The target is a YopX protein domain-containing protein.

Target sequence: MGVRRSDYLIIGYDIGYDQYHPDKYDEFEELNEIKEEGKLTYLIDFMNGEYFFVGEIIKCDEEGINGFGTVCLEEHSYEFIDSRMRVKRYIKEKFGMKNVLPRLYLINHFS

Starting nanobody, numbered sequentially along the chain: QVQLQESGGGLVQPGGSLRLSCAASGSDFDDNPMGWYRQAPGKQREQVATIGDDGSTNYADSVKGRFTISRDNAKNTVYLQMNSLKPEDTAVYYCNALYLDENDKPRSSWGQGTQVTVSS

This is the structural model for those sequences.
């Protein structure tokens, strides 16, 4: 039985695994299925129940096939700031959470 | 839309101090990165100081140690405390805000400007 690892570089925020409700799976599926650069996604730790990230994908490597190559990010670039603003707006509107501060995360996601 | 109104400009002697204020309306202020820019006659507008939604600040080298940007999210206001003023600080000072429009596109809003004159 193989454990699969996919790697993500996101600008995002861990809203907490307790925000996931299995009886409402369809409500989460739309973003949970999106795994492409520049898109808002959910990364939900179904294996261990440790996190529920909401964020915009900078890089992704599904099942560790391709790698990221070289990534250079300016912490205060307009692209970084704009992404943070969009993620904050989404979290506020969808989950009612204010004063969150999305950050850059490298996530080794096991499934 | 974000609307911005500056105040606090005026005439001051070299070595003096002024505090500029910029009141914002029409958006979620807490989420808006803010900044102060200035333009002297015959010059291009230049960044003076910025403050992010995370509270991080950045300053032009020419004002480091003399100017302090701050924000009061309860009052929807950003400030520029200007100390040890020099004649070369003479300019119109503009407030700037970054915001997302209704389509999640980044936009910039500018105030009308407030004149600062440093002269003997």
């Amino acid at each position: 039985m193989g454990v699969r690892r996919s790697d993500y570089l996101i600008i995002g925020y861990d809203i907490g695994y307790d925000q996931y409700h299995p009886d409402k799976y369809d409500e989460f599926e739309e973003l949970n299925e999106i795994k492409e650069e520049g898109k808002l996604t959910y990364l939900i730790d179904f294996m261990n129940g440790e996190y529920f990230f909401v964020g915009e994908i900078i890089k992704c490597d599904e099942e560790g096939i391709n790698g990221f190559g070289t990534v250079c990010l300016e912490e205060h670039s307009y692209e970084f700031i704009d992404s943070r603003m969009r993620v904050k707006r989404y979290i506020k509107e969808k989950f009612g959470m204010k004063n969150v501060l999305p950050r850059l995360y490298l996530i080794n996601h096991f499934s | 839309q974000v609307q911005l109104q500056e105040s606090g400009g005026g005439l001051v002697q070299p070595g003096g101090s002024l505090r500029l204020s910029c009141a914002a309306s029409g958006s979620d202020f807490d989420d808006n990165p803010m900044g102060w820019y200035r333009q002297a006659p015959g010059k291009q507008r230049e960044q003076v100081a910025t403050i992010g939604d995370d509270g991080s600040t950045n300053y032009a080298d020419s004002v480091k140690g003399r100017f302090t940007i701050s924000r009061d999210n309860a009052k929807n206001t950003v400030y520029l405390q200007m100390n040890s003023l020099k004649p070369e600080d003479t300019a119109v000072y503009y407030c700037n805000a970054l915001y997302l429009d209704e389509n999640d596109k980044p936009r910039s809003s500018w105030g009308q400007g407030t004149q600062v004159t440093v002269s003997s």

All structures and binding effects described here come from computation rather than measurement.

## Mutant 1: Pro33 to Tyr

Our reading of the prediction for Pro33 to Tyr, in the binder's CDR1, is that it probably makes no real difference to affinity. Proline rests against target Met85, whereas tyrosine lies against target Ile81 and hydrogen bonds to His76. Binder Asp104 also loses its packing with target Arg86. The gains and losses may cancel, and the starting design remains the running best.

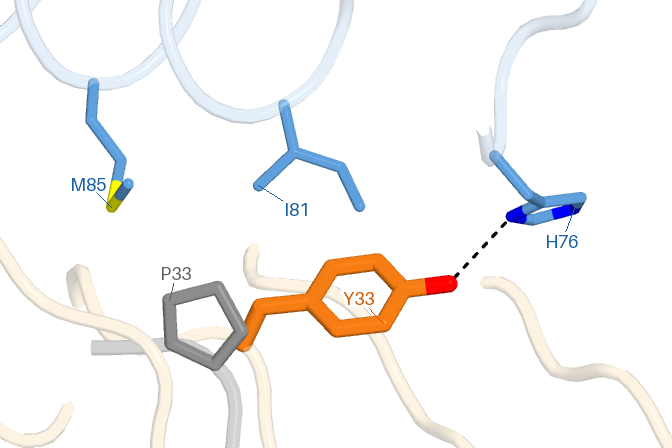
Pro33 to Tyr, with the old side chain in gray, the new one in orange, and target His76, Ile81 and Met85 in blue. Throughout, dashed lines are the polar contacts of just the one model drawn; the text counts only contacts that most of the models share.

## Mutant 2: Asp28 to Leu and Asp54 to Phe

In the variant with Asp28 to Leu in CDR1 and Asp54 to Phe in CDR2, predicted recognition of the target is far poorer than in the running best. The aspartates form salt bridges with target Lys92 and Arg84, respectively, which hydrophobic side chains cannot replace. The mutant has no reliably modelled binding position, and neither mutation can be blamed alone.

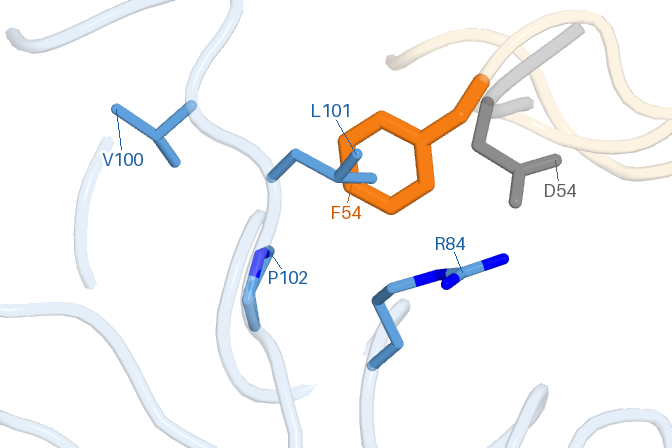
Asp54 to Phe, superimposed on the earlier design's pose, with target Arg84, Val100, Leu101 and Pro102.

## Mutant 3: Asp101 to Phe

Asp101 to Phe, in CDR3, gives a large loss in predicted affinity. Asp101 hydrogen bonds through its backbone to target Arg89. Phenylalanine could in principle keep that bond, yet the mutant cannot be placed on the target with confidence. The bulky ring may disturb the shape of the loop.

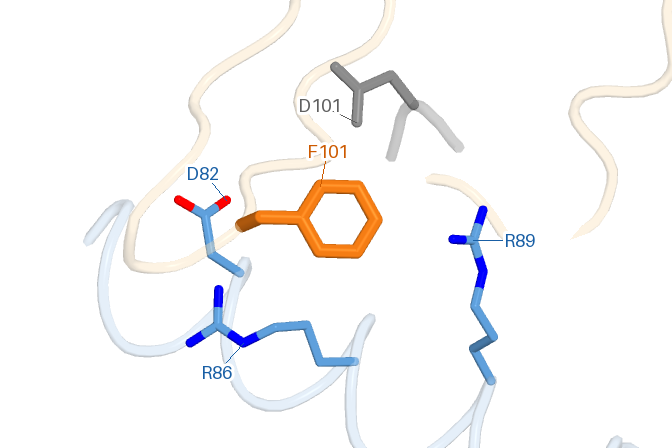
Asp101 to Phe, overlaid on the earlier design's pose, with target Asp82, Arg86 and Arg89.

## Mutant 4: Asp30 to Glu and Gly52 to Leu

Consider Asp30 to Glu with Gly52 to Leu, a pair predicted to improve binding. In CDR1, either acid at position 30 only grazes target Lys88 and Asn99. In CDR2, glycine makes no lasting contact, but leucine reaches target His76 and Ile81, and binder Ser56 gains a hydrogen bond to that histidine. Filling unused space is a plausible explanation, although the mutations are not tested separately. Both enter the running best.

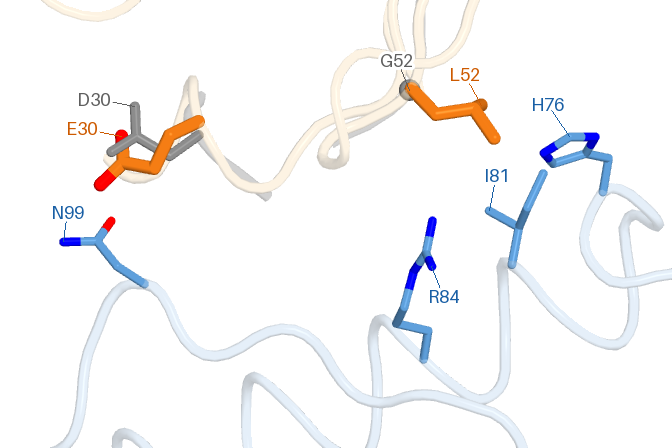
Gly52 to Leu and Asp30 to Glu, with target His76, Ile81, Arg84 and Asn99.

## Mutant 5: Asp31 to Ile and Leu100 to Lys

We read Asp31 to Ile with Leu100 to Lys as a large loss in computed affinity. Asp31, in CDR1, pairs with target Lys88 and Lys92, while Leu100, in CDR3, nestles against target Met85, Arg86 and Arg89. No dependable complex emerges for the mutant. Removing an acid and adding a base both seem ill suited to this positively charged stretch of helix.

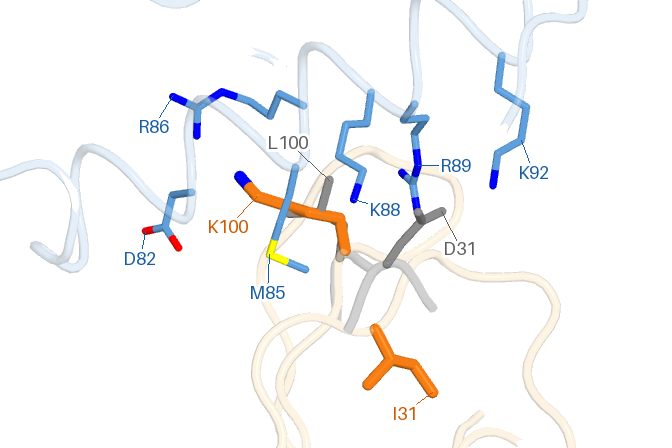
Leu100 to Lys and Asp31 to Ile, overlaid on the earlier design's pose, with target residues including Met85, Arg86, Lys88, Arg89 and Lys92.

## Mutant 6: Pro106 to Arg and Ser108 to Glu

With Pro106 to Arg and Ser108 to Glu, both in CDR3, modelled recognition improves over the running best. Proline simply rests against target Asp82. Arginine keeps that contact, adds a salt bridge to the same residue and extends to target Tyr78. Position 108 makes no consistent contact before or after, so the contacts point toward the arginine without isolating its effect. Both mutations are carried forward.

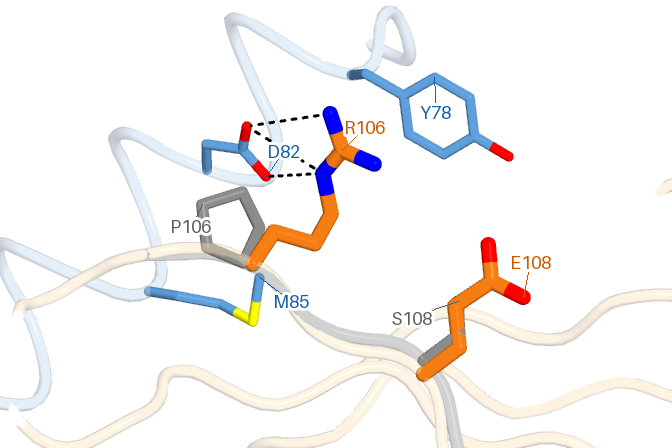
Pro106 to Arg and Ser108 to Glu, with target Tyr78, Asp82 and Met85.

## Mutant 7: Asp53 to Phe and Leu100 to Ser

Combining Asp53 to Phe with Leu100 to Ser leads to a steep fall in predicted affinity. The first removes the CDR2 acid that bridges target Arg84 and Lys88, and the second puts a small polar group where leucine meets target Met85, Arg86 and Arg89. Either could be costly, but the mutant's placement is too uncertain to describe its contacts.

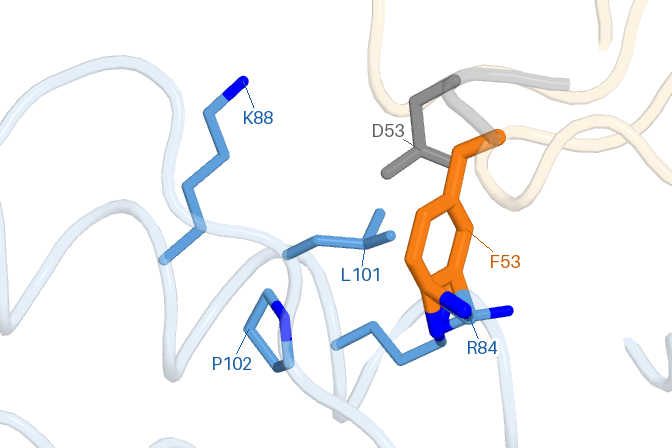
Asp53 to Phe, with target Arg84, Lys88, Leu101 and Pro102.

## Mutant 8: Arg106 to Asn

Take Arg106 to Asn, which is expected to weaken binding. Asparagine hydrogen bonds to target Asp82 and Arg86 but gives up the salt bridge and the reach to Tyr78. Elsewhere, binder Leu98 gains contact with target Met85, and binder Asp104 stops packing against target Arg86. Neutral hydrogen bonds apparently do not make up for arginine's charge and length.

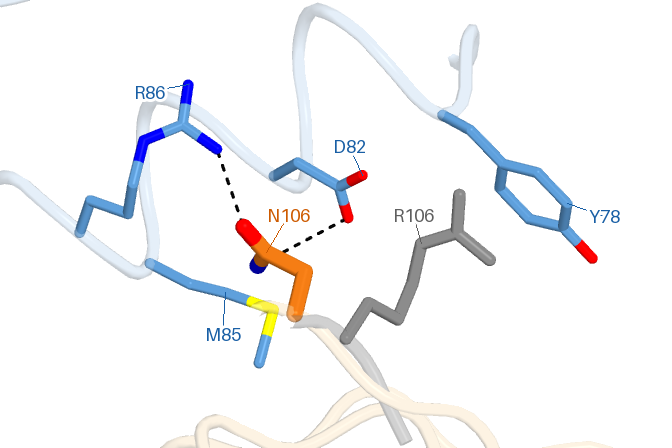
Arg106 to Asn, with target Tyr78, Asp82, Met85 and Arg86.

## Mutant 9: Asp53 to Gly and Asp104 to Pro

For Asp53 to Gly with Asp104 to Pro, the prediction reads as a loss in affinity. Glycine forfeits the salt bridges to target Arg84 and Lys88. Proline, in CDR3, still touches target Arg86 but cannot pair with Arg89. Binder Asp31 also loses its bridges to target Lys88 and Lys92, suggesting that the disruption of charge pairing spreads beyond the mutated sites.

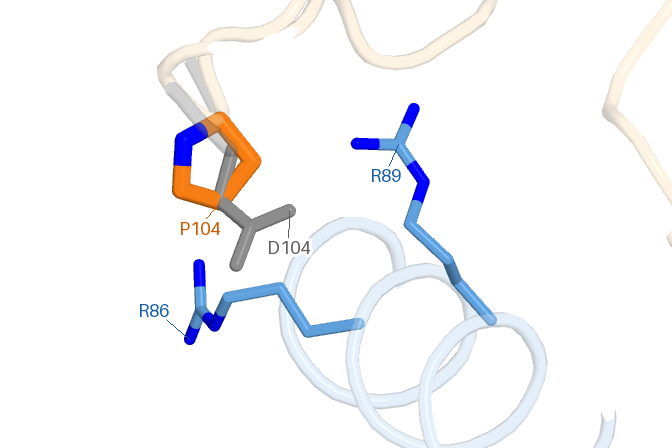
Asp104 to Pro, with target Arg86 and Arg89.

## Mutant 10: Asp31 to Gly and Arg106 to Tyr

In the mutant carrying Asp31 to Gly and Arg106 to Tyr, computed recognition is much poorer than in the running best. Glycine lets go of target Lys88 and Lys92, while tyrosine stays against target Tyr78 and Asp82 without a salt bridge. Binder Asp53 also loses its bridge to target Lys88. A new one between binder Asp28 and target Arg89 appears insufficient to compensate.

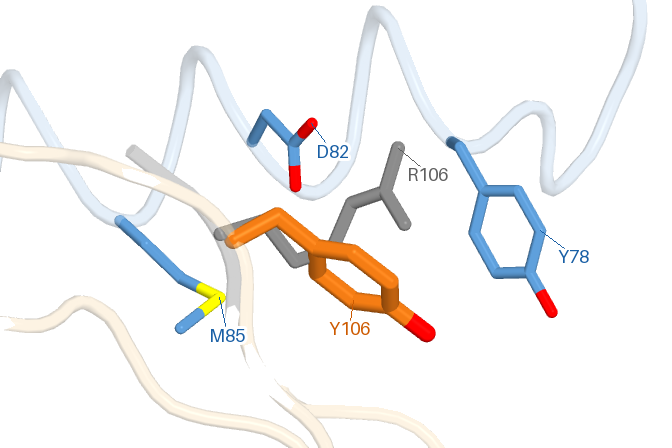
Arg106 to Tyr, with target Tyr78, Asp82 and Met85.

## Mutant 11: Asp101 to Asn

Asp101 to Asn yields predicted affinity on a par with the running best and is not retained. The backbone hydrogen bond to target Arg89 persists. Given the result with phenylalanine, this suggests that the position suits a small polar residue, with or without a charge.

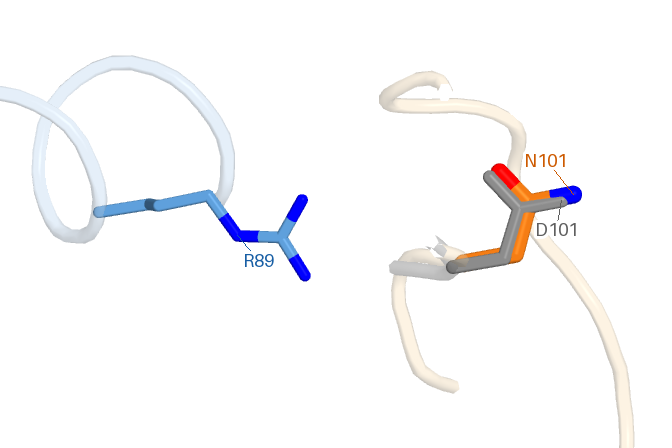
Asp101 to Asn, with target Arg89.

## Mutant 12: Asp104 to Trp

Consider Asp104 to Trp, which is predicted to strengthen binding. Aspartate touches target Arg86 and forms a salt bridge with Arg89. Tryptophan sacrifices the bridge but lies against both arginines and target Tyr90. Arginine and tyrosine offer flat surfaces to an indole ring, and this broader packing probably outweighs the lost ion pair. Trp104 joins the running best.

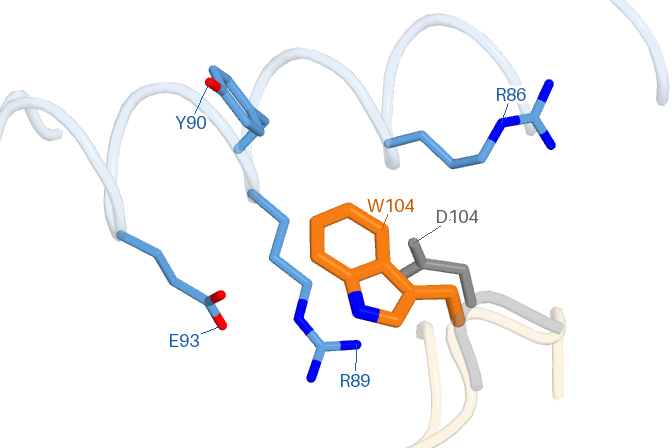
Asp104 to Trp, with target Arg86, Arg89, Tyr90 and Glu93.

## Mutant 13: Arg106 to Tyr

Our reading of Arg106 to Tyr, now on its own, is a large loss in modelled affinity. In the running best, arginine spans target Tyr78, Asp82 and Met85. Tyrosine keeps the latter two and hydrogen bonds to target Arg86 and the Asp82 backbone, but the salt bridge disappears. Both position 106 and binder Leu98 also lose contact with target Tyr78. Bulk and polarity seem a poor substitute for positive charge here.

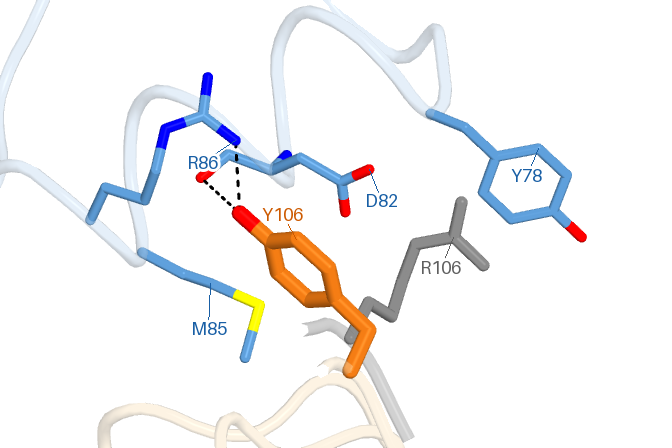
Arg106 to Tyr, with target Tyr78, Asp82, Met85 and Arg86.

## Mutant 14: Thr57 to Val

In the Thr57 to Val variant, predicted recognition roughly equals that of the running best. This CDR2 threonine only brushes target His76, and valine makes no stable contact, as befits a peripheral position. Binder Arg106 loses its contact with target Met85 at no evident cost. Threonine stays.

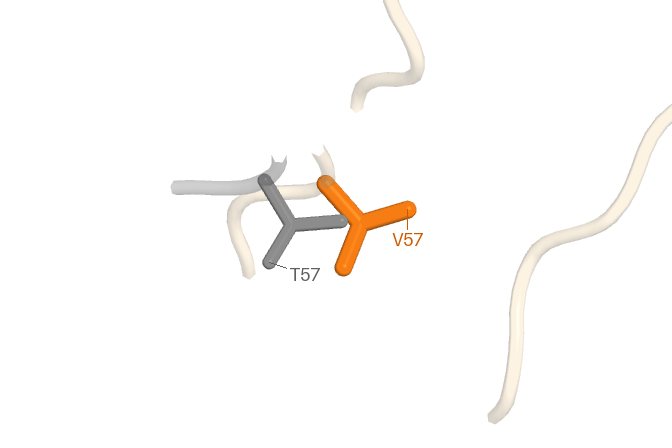
Thr57 to Val, with no target residue near enough to be drawn.

## Mutant 15: Glu30 to Gln and Arg106 to Asn

Glu30 to Gln together with Arg106 to Asn brings a loss in predicted affinity. Glutamine turns a glancing contact with target Asn99 into a hydrogen bond, while binder Asp54 loses its packing against target Arg84. Asparagine again trades the salt bridge for hydrogen bonds to target Asp82 and Arg86. The outcome resembles that of Asn106 alone, so the glutamine appears to offer no rescue.

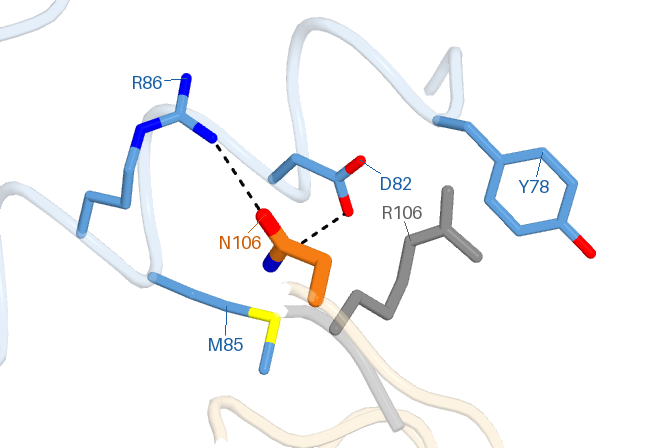
Arg106 to Asn, with target Tyr78, Asp82, Met85 and Arg86.

## Mutant 16: Asp54 to Ser

Take Asp54 to Ser, which is expected to improve binding. Serine gives up the salt bridge to target Arg84, stays against Leu101 and gains a hydrogen bond to Glu75. Nearby, binder Leu52 now meets target Glu75, and binder Asn58 meets target His76. A small neutral hydroxyl may let CDR2 settle beside a glutamate that aspartate would repel. Ser54 is carried forward.

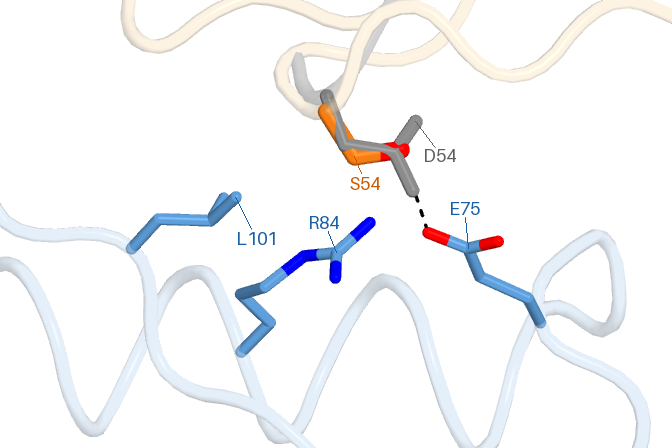
Asp54 to Ser, with target Glu75, Arg84 and Leu101.

## Mutant 17: Pro33 to Gly and Arg106 to His

We read Pro33 to Gly with Arg106 to His as a large loss in predicted affinity. Glycine drops proline's faint contacts with target Ile81 and Met85 and may loosen CDR1. Histidine still touches target Tyr78 and Asp82, but misses Met85 and replaces the salt bridge with a hydrogen bond. New contacts from binder Leu98 and Glu108 to target Tyr78 do not appear to offset the combined cost.

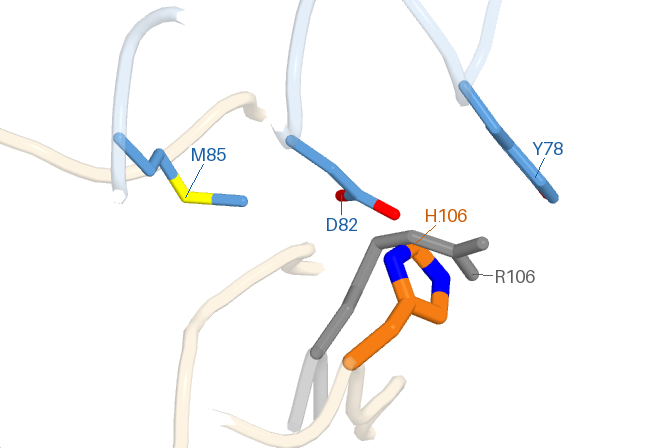
Arg106 to His, with target Tyr78, Asp82 and Met85.

## Mutant 18: Leu98 to Ile and Arg106 to Phe

With Leu98 to Ile and Arg106 to Phe, both in CDR3, computed recognition falls far below that of the running best. Position 98 shifts from target Ile81 to Met85, which binder Pro33 now also presses against. Phenylalanine meets target Asp82, Met85 and Arg86, but leaves Tyr78 and offers the aspartate no countercharge. This fits the other replacements of Arg106, although isoleucine may contribute.

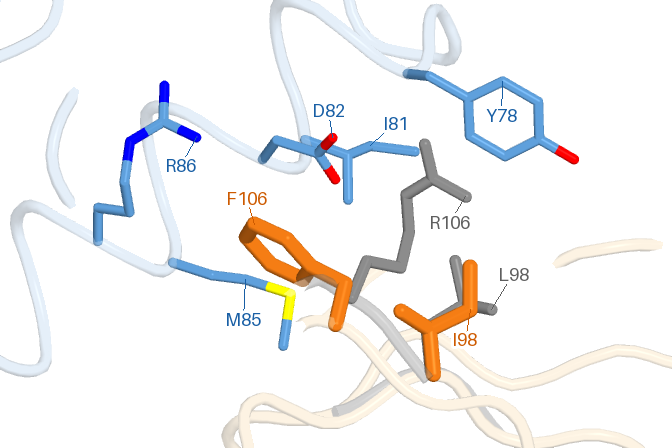
Arg106 to Phe and Leu98 to Ile, with target Tyr78, Ile81, Asp82, Met85 and Arg86.

## The final design and the target's preferences

The best design overall is mutant 16, which is predicted to bind far better than the starting nanobody and has a confidently modelled interface. It carries Asp30 to Glu, Gly52 to Leu, Asp54 to Ser, Asp104 to Trp, Pro106 to Arg and Ser108 to Glu.

Final sequence: QVQLQESGGGLVQPGGSLRLSCAASGSDFEDNPMGWYRQAPGKQREQVATILDSGSTNYADSVKGRFTISRDNAKNTVYLQMNSLKPEDTAVYYCNALYLDENWKRRESWGQGTQVTVSS

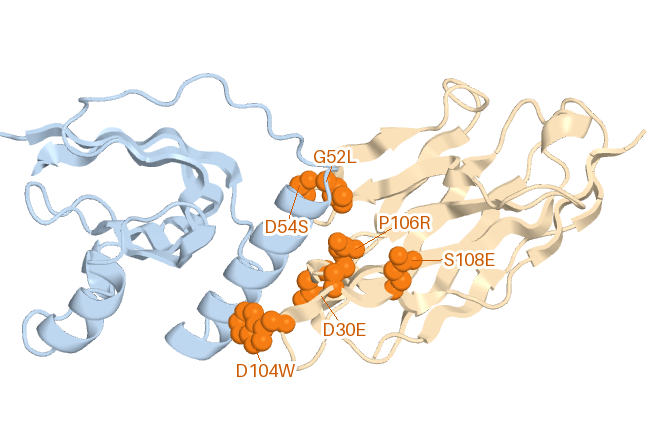
The final complex, with the target in pale blue, the binder in pale orange and side chains that differ from the start as orange spheres.

The predictions favor a binder that matches the local charges along the target's helix. The clearest preference is for arginine at binder position 106, opposite target Asp82 and Tyr78. Aspartates at binder positions 28, 31 and 53 complement target Arg84, Lys88 and Lys92, although they are tested only in double mutants.

Around these ion pairs, the predictions favor broad packing: binder Leu52 against target Glu75, His76 and Ile81, binder Leu100 against target Met85, Arg86 and Arg89, and binder Trp104 against those arginines and target Tyr90. Small polar residues suit binder position 54, where serine reaches target Glu75, and position 101, where the backbone makes the contact.

The predictions disfavor neutral replacements for binder Arg106 and a bulky ring at 101, as well as the tested combinations that remove Leu100 or the aspartates at 28, 31 and 53. They do not favor preserving every salt bridge, since at positions 54 and 104 an acid is better exchanged for a side chain that engages other parts of the target surface.